The binder, an antibody Fv, covered a mostly helical surface on which nonpolar side chains lay among acidic and basic ones. That surface belonged to the target, an RNA polymerase sigma-70 region 4 domain-containing protein from candidate phyla bacteria. Every structure here was computed rather than measured, and each statement about binding is a prediction drawn from a modelled interface.

Target sequence: MAKKWSEEDMGFLRNNFLYRSNGELAKHFGVTRKSIETKLRRMGLKRGDKLPRNRVETRKRLSAAQEQRLRKQAIKLLEAGLKSISIGKKKEAKWQLARVIREYPDIVDIASVAREYMQRLKTE

Starting design: VH: QVQLVQSGGGVVQPGRSLKLSCLASGYTDSNDFENWVKQRPGRGLEWIGRIDDEEGETHYNQDFKDRFTISRDKSKNTLYLQMNSLRPEDTAVYYCARSSPLKAADWGQGTLVTVSS VL: DIQMTQSPSTLSASVGDRVTITCKASENVNVFVSWYQQKPGKAPKLLIYGAASLYTGVPSRFSGSGSGTDFTLTISSLQPDDFATYYCGQNSLDSITFGQGTKVEVK

Folding the sequences together gives this model.
């Protein structure tokens, strides 16, 4: 039976398709790799040659121990940025989020969150 | 390390007021929020609200906003919860907790409040 | 208002079992989910934050996963010290929302 894609499923794809391979996404949803390719295409989600391949390859090279150490550091900086947002300090928030993106590119899910909040700050 | 020591609980009659205290000692991070959490006997955790450690901005769960007030005395490193017009369903253990945006790592020991006639 | 729904409410298990507890958010909360352990008469203790990051001093048999709306706490091999109630919690910039709890008890 074909997978029915919920709004939550599509949200997961939007947040993760740049940072997880189609094989990883397929495992997550219990579908084929081609199903993911088709779904991403229908949603208009494109990786491009400039960005997603290098990040996926870089992430695959981290050891589990290295990832945990870097993840803790990235989260601490992200928390500082989120706190700055909550108290109205936009300049500090932008600086802290930019540092997460630049200094922790291999902590893919945390860097993705930092980019999302940076974009929100630009539109506000 | 921060330690949170709570006081101010007890037995009170419905309609009365009570002020809970939470004393912080040790290291605190200026990025923290200071929170109050309610737990009725045999029930889950319910967030009441918080105050920002640096700027003092408060946020409340709407269920508590009209009767409960969070405040802080920086000179005493003490967080307060003012509870007014108490009802029997306010009978609970009340925790203070310090949190960052992603985690609440430091909790007080809890203060029992009993509201009964 | 974000709702966090835990399942199961109660779980009976034996020492050595693999235990899995799930938490579902009513909307996308990215990775902003934490897991807490609470024993009777004690304050909650943080186990996992940022969906998957193990808090300092927490045994490695605890792990977390998930992103978006679906989150899981796993205890790989249950120990006697792990019989307790577990809560997920969602943090946003202006609020915290807890799941209703999962009691893990002796089978």
């Amino acid at each position: 039976m074909a997978k029915k894609w919920s709004e939550e499923d599509m949200g997961f794809l939007r947040n993760n398709f740049l940072y997880r391979s189609n094989g990883e996404l397929a495992k997550h949803f219990g579908v084929t790799r081609k199903s993911i390719e088709t779904k991403l295409r229908r949603m208009g989600l494109k990786r491009g040659d400039k960005l997603p391949r290098n990040r996926v390859e870089t992430r695959k090279r981290l050891s589990a121990a290295q990832e945990q150490r870097l993840r803790k550091q990235a989260i601490k900086l992200l928390e500082a940025g989120l706190k700055s947002i909550s108290i109205g300090k936009k300049k500090e928030a932008k600086w802290q989020l930019a540092r997460v993106i630049r200094e922790y590119p291999d902590i893919v899910d945390i860097a993705s969150v930092a980019r999302e909040y940076m974009q929100r700050l630009k539109t506000e | 390390q921060v330690q949170l020591v709570q006081s101010g609980g007890g037995v009170v009659q419905p309609g009365r007021s009570l002020k809970l205290s939470c004393l912080a000692s040790g290291y605190t991070d200026s990025n923290d929020f200071e929170n109050w959490v309610k737990q009725r006997p045999g029930r889950g955790l319910e967030w009441i609200g918080r105050i920002d450690d640096e700027e003092g901005e408060t946020h409340y769960n709407q269920d508590f906003k009209d009767r409960f007030t969070i405040s802080r005395d920086k000179s005493k490193n003490t967080l307060y919860l003012q509870m007014n017009s108490l009802r029997p369903e306010d009978t609970a253990v009340y925790y203070c907790a310090r949190s960052s945006p992603l985690k609440a790592a430091d909790w007080g020991q809890g203060t029992l409040v009993t509201v009964s006639s | 208002d974000i709702q966090m729904t835990q399942s199961p409410s109660t779980l009976s298990a034996s020492v050595g079992d693999r235990v899995t507890i799930t938490c579902k958010a009513s909307e996308n909360v990215n990775v902003f989910v934490s897991w807490y352990q609470q024993k009777p008469g004690k304050a909650p203790k943080l186990l996992i934050y940022g969906a998957a990051s193990l808090y300092t001093g927490v045994p490695s048999r605890f792990s977390g996963s998930g992103s978006g709306t679906d989150f899981t706490l796993t205890i790989s091999s249950l120990q006697p010290d792990d019989f307790a109630t577990y809560y997920c919690g969602q943090n946003s910039l202006d609020s915290i929302t807890f799941g209703q709890g999962t009691k893990v008890e002796v089978k």

Numbering runs sequentially along each chain and follows no antibody scheme. Binder residues are marked VH or VL, and unmarked residues are the target's. Each variant was built from and compared with the template, the best design up to that point.

For the VL F32Y variant, predicted affinity fell sharply. VL Phe32, in CDR-L1, had packed against Leu82, Val113 and Tyr117, and the variant gave no reliable pose. Tyrosine adds only a hydroxyl, so this largely nonpolar patch may have lacked room or a hydrogen-bond partner for it.

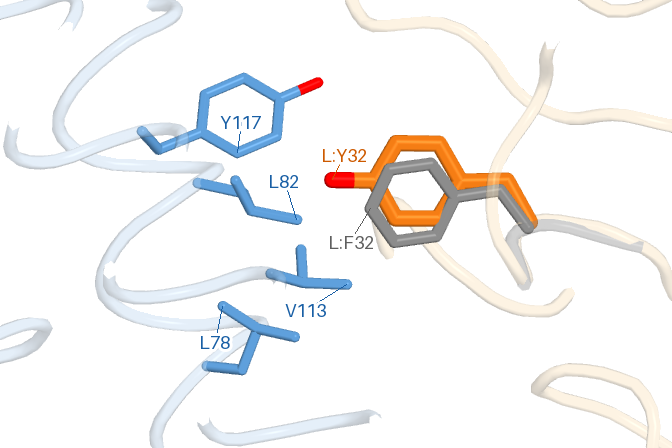
VL F32Y, laid onto the template's pose near Leu82, Val113 and Tyr117, with the old side chain gray, the new one orange and target residues blue. Here and below, any dashes link polar atoms that lie close in one sampled model; only those that persist from model to model count as bonds in the text.

Checked in silico, VH D52Y looked like a downgrade. VH Asp52, in CDR-H2, had rested against Ile87, but with tyrosine the binder could not be placed with confidence. A bulky neutral ring probably suited this lysine-flanked spot less well than a short acid.

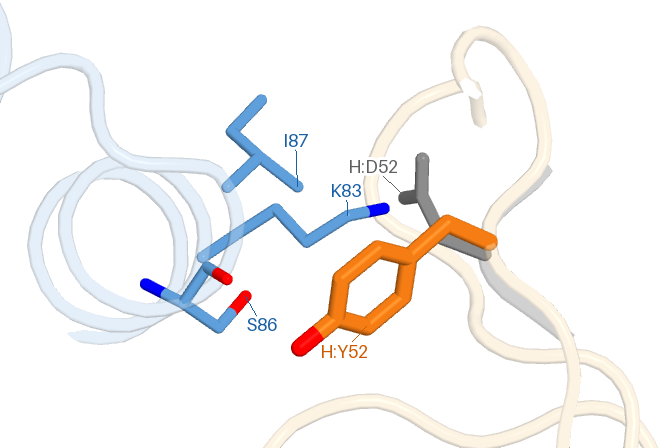
VH D52Y, laid onto the template's pose beside Lys83, Ser86 and Ile87.

The variant with VH F33L and VL Y49V had a looser predicted grip on the target. VH Phe33 in CDR-H1 had lain against Lys83, and the framework residue VL Tyr49 against Ile75. Both rings gave way to smaller aliphatic groups, which may have cost packing surface. No trustworthy pose emerged, and the two effects could not be separated.

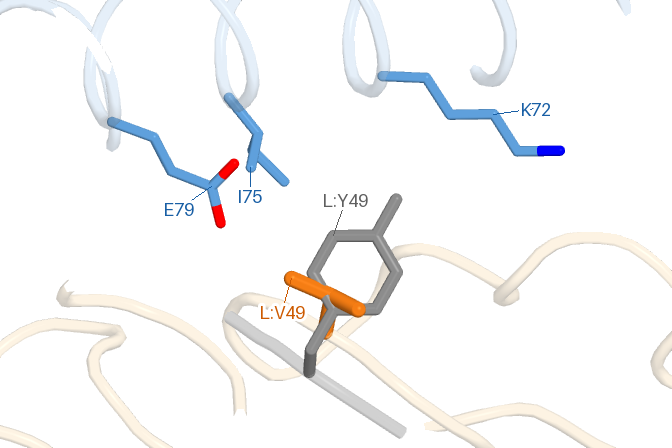
VL Y49V with Lys72, Ile75 and Glu79.

Introducing VH F33I, VH S100R, VL V31F and VL G50A greatly decreased predicted affinity. In the template, VH Phe33 met Lys83, VH Ser100 in CDR-H3 hydrogen-bonded to Glu79, and the backbone of VL Gly50 in CDR-L2 bonded to Arg71. VL Val31 in CDR-L1 only grazed Asp109, Ile110 and Val113. Crowding by the larger side chains was plausible, but the variant's pose was too uncertain to show which substitution did harm.

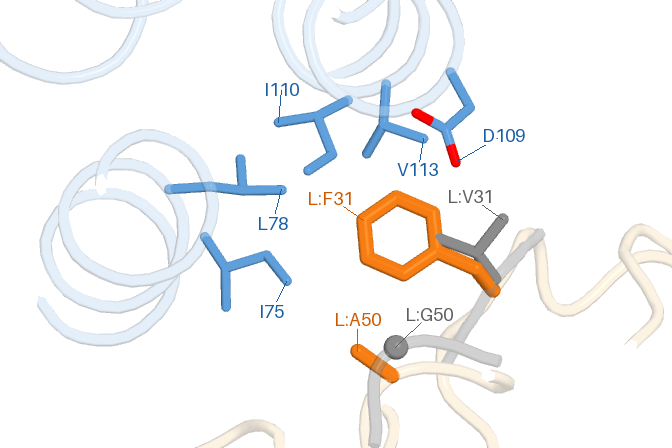
VL V31F and VL G50A with Ile75, Leu78, Asp109, Ile110 and Val113.

With VH E54S, VH S100T, VL Y49W and VL G50E introduced, predicted affinity held about steady. VH Ser54 in CDR-H2 gave up the glutamate's salt bridge to Lys89, and VL Glu50 lost the bond to Arg71 while bringing a negative charge near Asp109. VH Thr100 retained the hydrogen bond to Glu79, and VL Trp49 still covered Ile75. The pose shifted, adding packing on Ala80 while Leu82 traded VL Phe32 for VH Leu102, so gains and losses may have cancelled. The starting design remained the template.

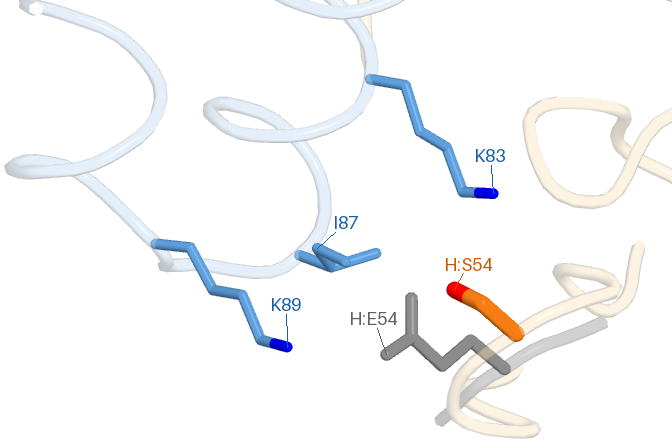
VH E54S with Lys83, Ile87 and Lys89.

For the VH L102M variant, predicted affinity rose, and it became the template. Like the leucine before it, VH Met102 in CDR-H3 packed on Glu79 and hydrogen-bonded to it through the backbone. The contacts therefore did not explain the gain, although a flexible, unbranched chain may have fitted the helix surface more closely.

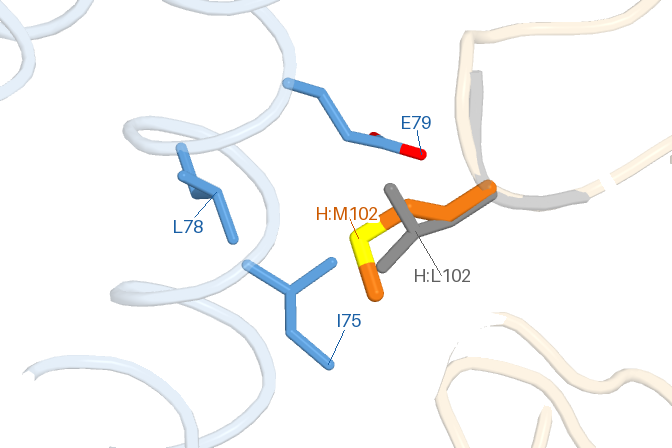
VH L102M near Ile75, Leu78 and Glu79, with the old binder laid onto the new pose.

In silico, the pair VH M102P and VL L93H looked like a major downgrade. VH Met102 had made the backbone bond to Glu79, and VL Leu93 in CDR-L3 had packed on Leu82 and Ile85. Proline has no amide hydrogen to donate, and histidine is a polar partner for aliphatic side chains. Either could have been responsible, and there was no dependable pose to inspect.

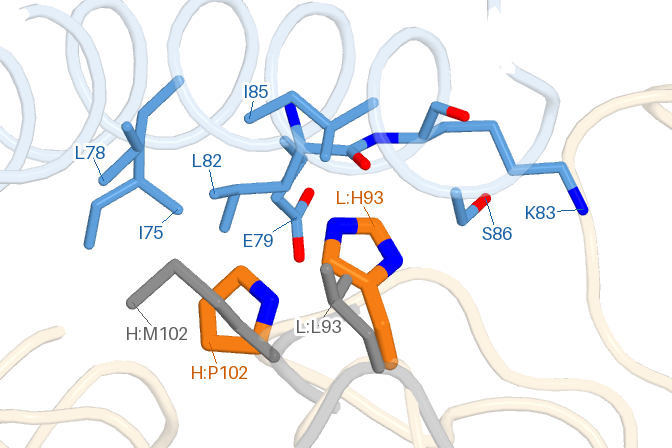
VH M102P and VL L93H, laid onto the template's pose near Glu79, Leu82 and Ile85.

The variant carrying VH S100T and VL N30R had a much tighter predicted grip, and both substitutions entered the template. VH Thr100 engaged Glu79 as the serine had. In CDR-L1, VL Asn30 had hydrogen-bonded to Glu116, whereas VL Arg30 formed a salt bridge with it and packed on it and on Tyr19, despite the like charge of Arg120 nearby. VL Ser67 also gained contacts with Asn16, Tyr19 and Arg20, while VH Phe33 eased off Lys83. The new charge pair was an attractive explanation, but neither substitution was tested alone.

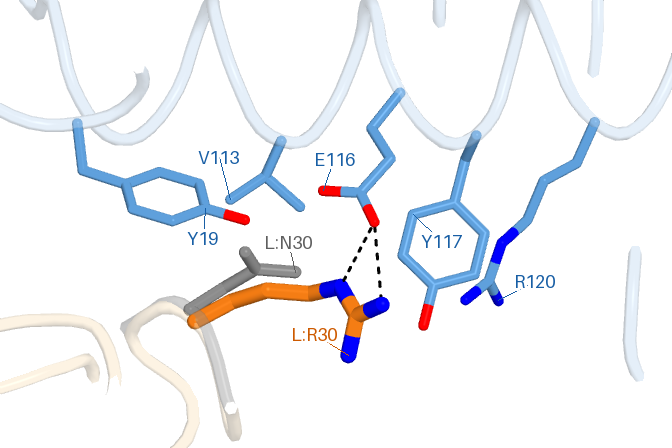
VL N30R near Tyr19, Glu116 and Arg120, with the old binder laid onto the new pose.

Introducing VH N31D, VH D53P, VH P101I and VL S53L decreased predicted affinity. In CDR-H1, VH Asp31 lost the asparagine's backbone bond and packing with Lys83 and met Ala80 instead. VH Pro53 in CDR-H2 only brushed Lys83, as the aspartate had. VH Ile101 in CDR-H3 kept the proline's contact with Leu82 but not with Glu79. VL Leu53 in CDR-L2 exchanged a hydrogen bond to Arg71 for packing on Gln68, Arg71 and Lys72. The pose moved, costing VH Met102 its bond to Glu79 and VL Arg30 its packing, which may have outweighed new contacts at Lys76 and Lys83.

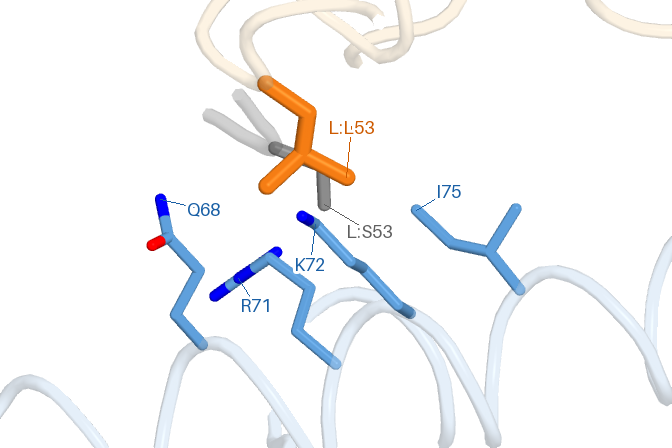
VL S53L with Gln68, Arg71, Lys72 and Ile75.

With VH N31D, VH F33L, VH K103Y and VL Y49P introduced, predicted affinity fell steeply, and no credible pose was found. VH Asn31 had bonded to Lys83, which VH Phe33 now touched only lightly. The substitutions also removed the salt bridge from VH Lys103 in CDR-H3 to Glu79 and replaced the VL Tyr49 ring on Ile75 with a proline that could distort the framework strand. These were likely costs, though their shares were unknown.

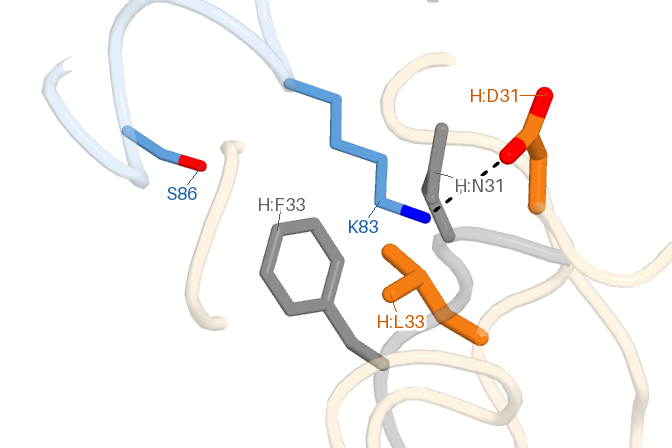
VH N31D and VH F33L with Lys83 and Ser86.

For the variant with VH P101I, VL V31F, VL A52T and VL S53L, predicted affinity rose, and all four were carried into the template. VL Val31 had packed on Asp109, while VL Phe31 also reached Ile75, Leu78, Ile110 and Val113. VL Leu53 gave up the serine's bond to Arg71 and lay across Gln68, Arg71, Lys72 and Ile75. VL Thr52 in CDR-L2 kept the backbone bond to Gln68, and VH Ile101 packed on Leu82 but left Glu79. Elsewhere, CDR-H2 gained contacts with Ile87 and Lys89 but lost a salt bridge to Lys83, and VH Met102 lost its backbone bond.

Broader nonpolar packing probably drove the improvement, although no substitution was isolated. VH Ile101, VL Phe31 and VL Leu53 had each appeared in a variant predicted to be weaker, a reminder that a poor combination need not condemn all its parts.

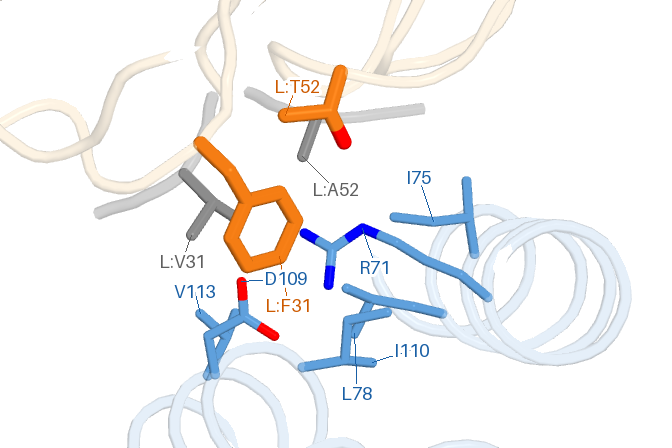
VL V31F and VL A52T with Arg71, Ile75, Leu78, Asp109, Ile110 and Val113.

Checked in silico, VL T52S looked like a wash, and the threonine stayed. The hydrogen bond to Gln68 persisted, as it had with alanine and threonine, presumably because it ran through the backbone. VL Tyr49 traded Ile75 for Lys72 and VH Glu57 reached Ile87, with no evident net effect.

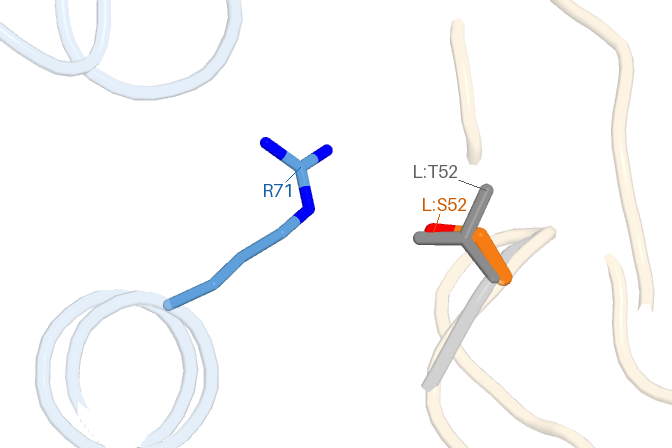
VL T52S beside Arg71.

The variant with VH D32E, VH I101T, VL Y49R and VL L93M had a far looser predicted grip. VH Glu32 in CDR-H1 gained a backbone bond to Lys83, and VL Met93 added Ile85 and Ser86 to the leucine's contacts with Leu82 and Tyr117. However, VH Thr101 offered Leu82 a smaller, more polar partner, and VL Arg49 lost the ring's packing on Ile75 and sat near the like-charged Lys72. VL Phe31 also left Ile75, and VL Thr52 and VL Leu53 lost their hold on Gln68. Loosening along this helix seemed to matter more than the added contacts.

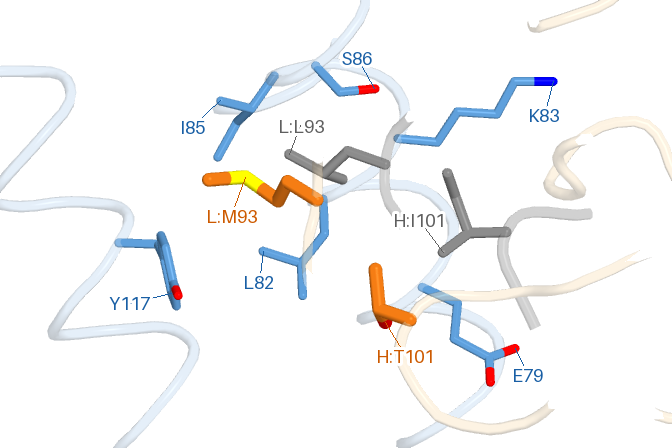
VL L93M and VH I101T with Glu79, Leu82, Ile85, Ser86 and Tyr117.

Introducing VH M102Y and VL Y49W greatly decreased predicted affinity. VH Met102 had packed on Ile75 and Glu79, whereas VH Tyr102 met Glu79 and Leu82. VL Trp49 stayed on Ile75. The backbone bond to Gln68 disappeared, and the CDR-H2 glutamates slipped off Ile87, though VH Asp52 regained a salt bridge to Lys83. VL Trp49 had been tolerated in an earlier combination, so suspicion fell on the tyrosine or on crowding between the two rings.

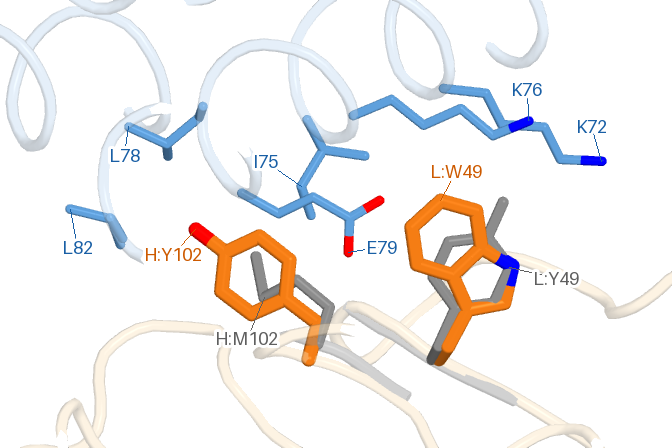
VH M102Y and VL Y49W near Ile75, Glu79 and Leu82, with the old binder laid onto the new pose.

The best design overall carried VH S100T, P101I and L102M together with VL N30R, V31F, A52T and S53L. It had a confidently modelled interface and was predicted to bind far better than the starting design.

Final design: VH: QVQLVQSGGGVVQPGRSLKLSCLASGYTDSNDFENWVKQRPGRGLEWIGRIDDEEGETHYNQDFKDRFTISRDKSKNTLYLQMNSLRPEDTAVYYCARSTIMKAADWGQGTLVTVSS VL: DIQMTQSPSTLSASVGDRVTITCKASENVRFFVSWYQQKPGKAPKLLIYGATLLYTGVPSRFSGSGSGTDFTLTISSLQPDDFATYYCGQNSLDSITFGQGTKVEVK

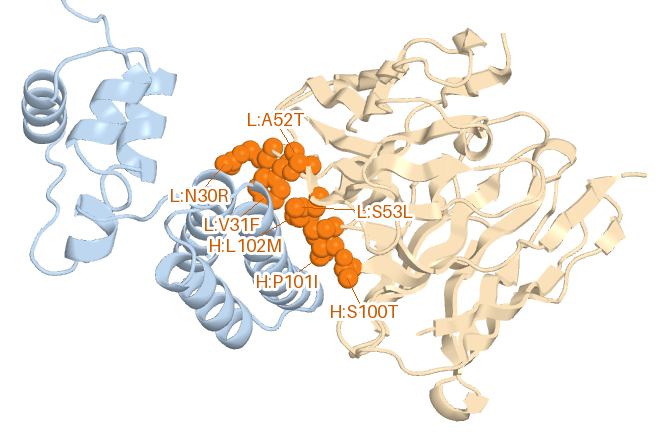
The whole final complex, with the target pale blue, the binder pale orange and side chains that differ from the start as orange spheres.

Taken together, the predictions favored nonpolar cover over the middle of the site. That meant phenylalanine at VL 31 against Ile75, Leu78, Ile110 and Val113, an aromatic ring at VL 49 and leucine at VL 53 on Ile75, and VL Phe32, VL Leu93 and VH Ile101 around Leu82. At VH 102 they preferred flexible methionine to leucine. Around this core they favored complementary polar groups: a small hydroxyl side chain at VH 100 and lysine at VH 103 for Glu79, arginine at VL 30 for Glu116, and acidic CDR-H2 residues facing Lys83 and Lys89. VL 52 accepted threonine or serine about equally.

The clearest things to avoid, each predicted to be harmful alone, were tyrosine at VL 32 and at VH 52. Evidence from combinations also argued, less firmly, against proline or tyrosine at VH 102, aliphatic residues at VH 33, a nonaromatic residue at VL 49, and more polar side chains facing Leu82.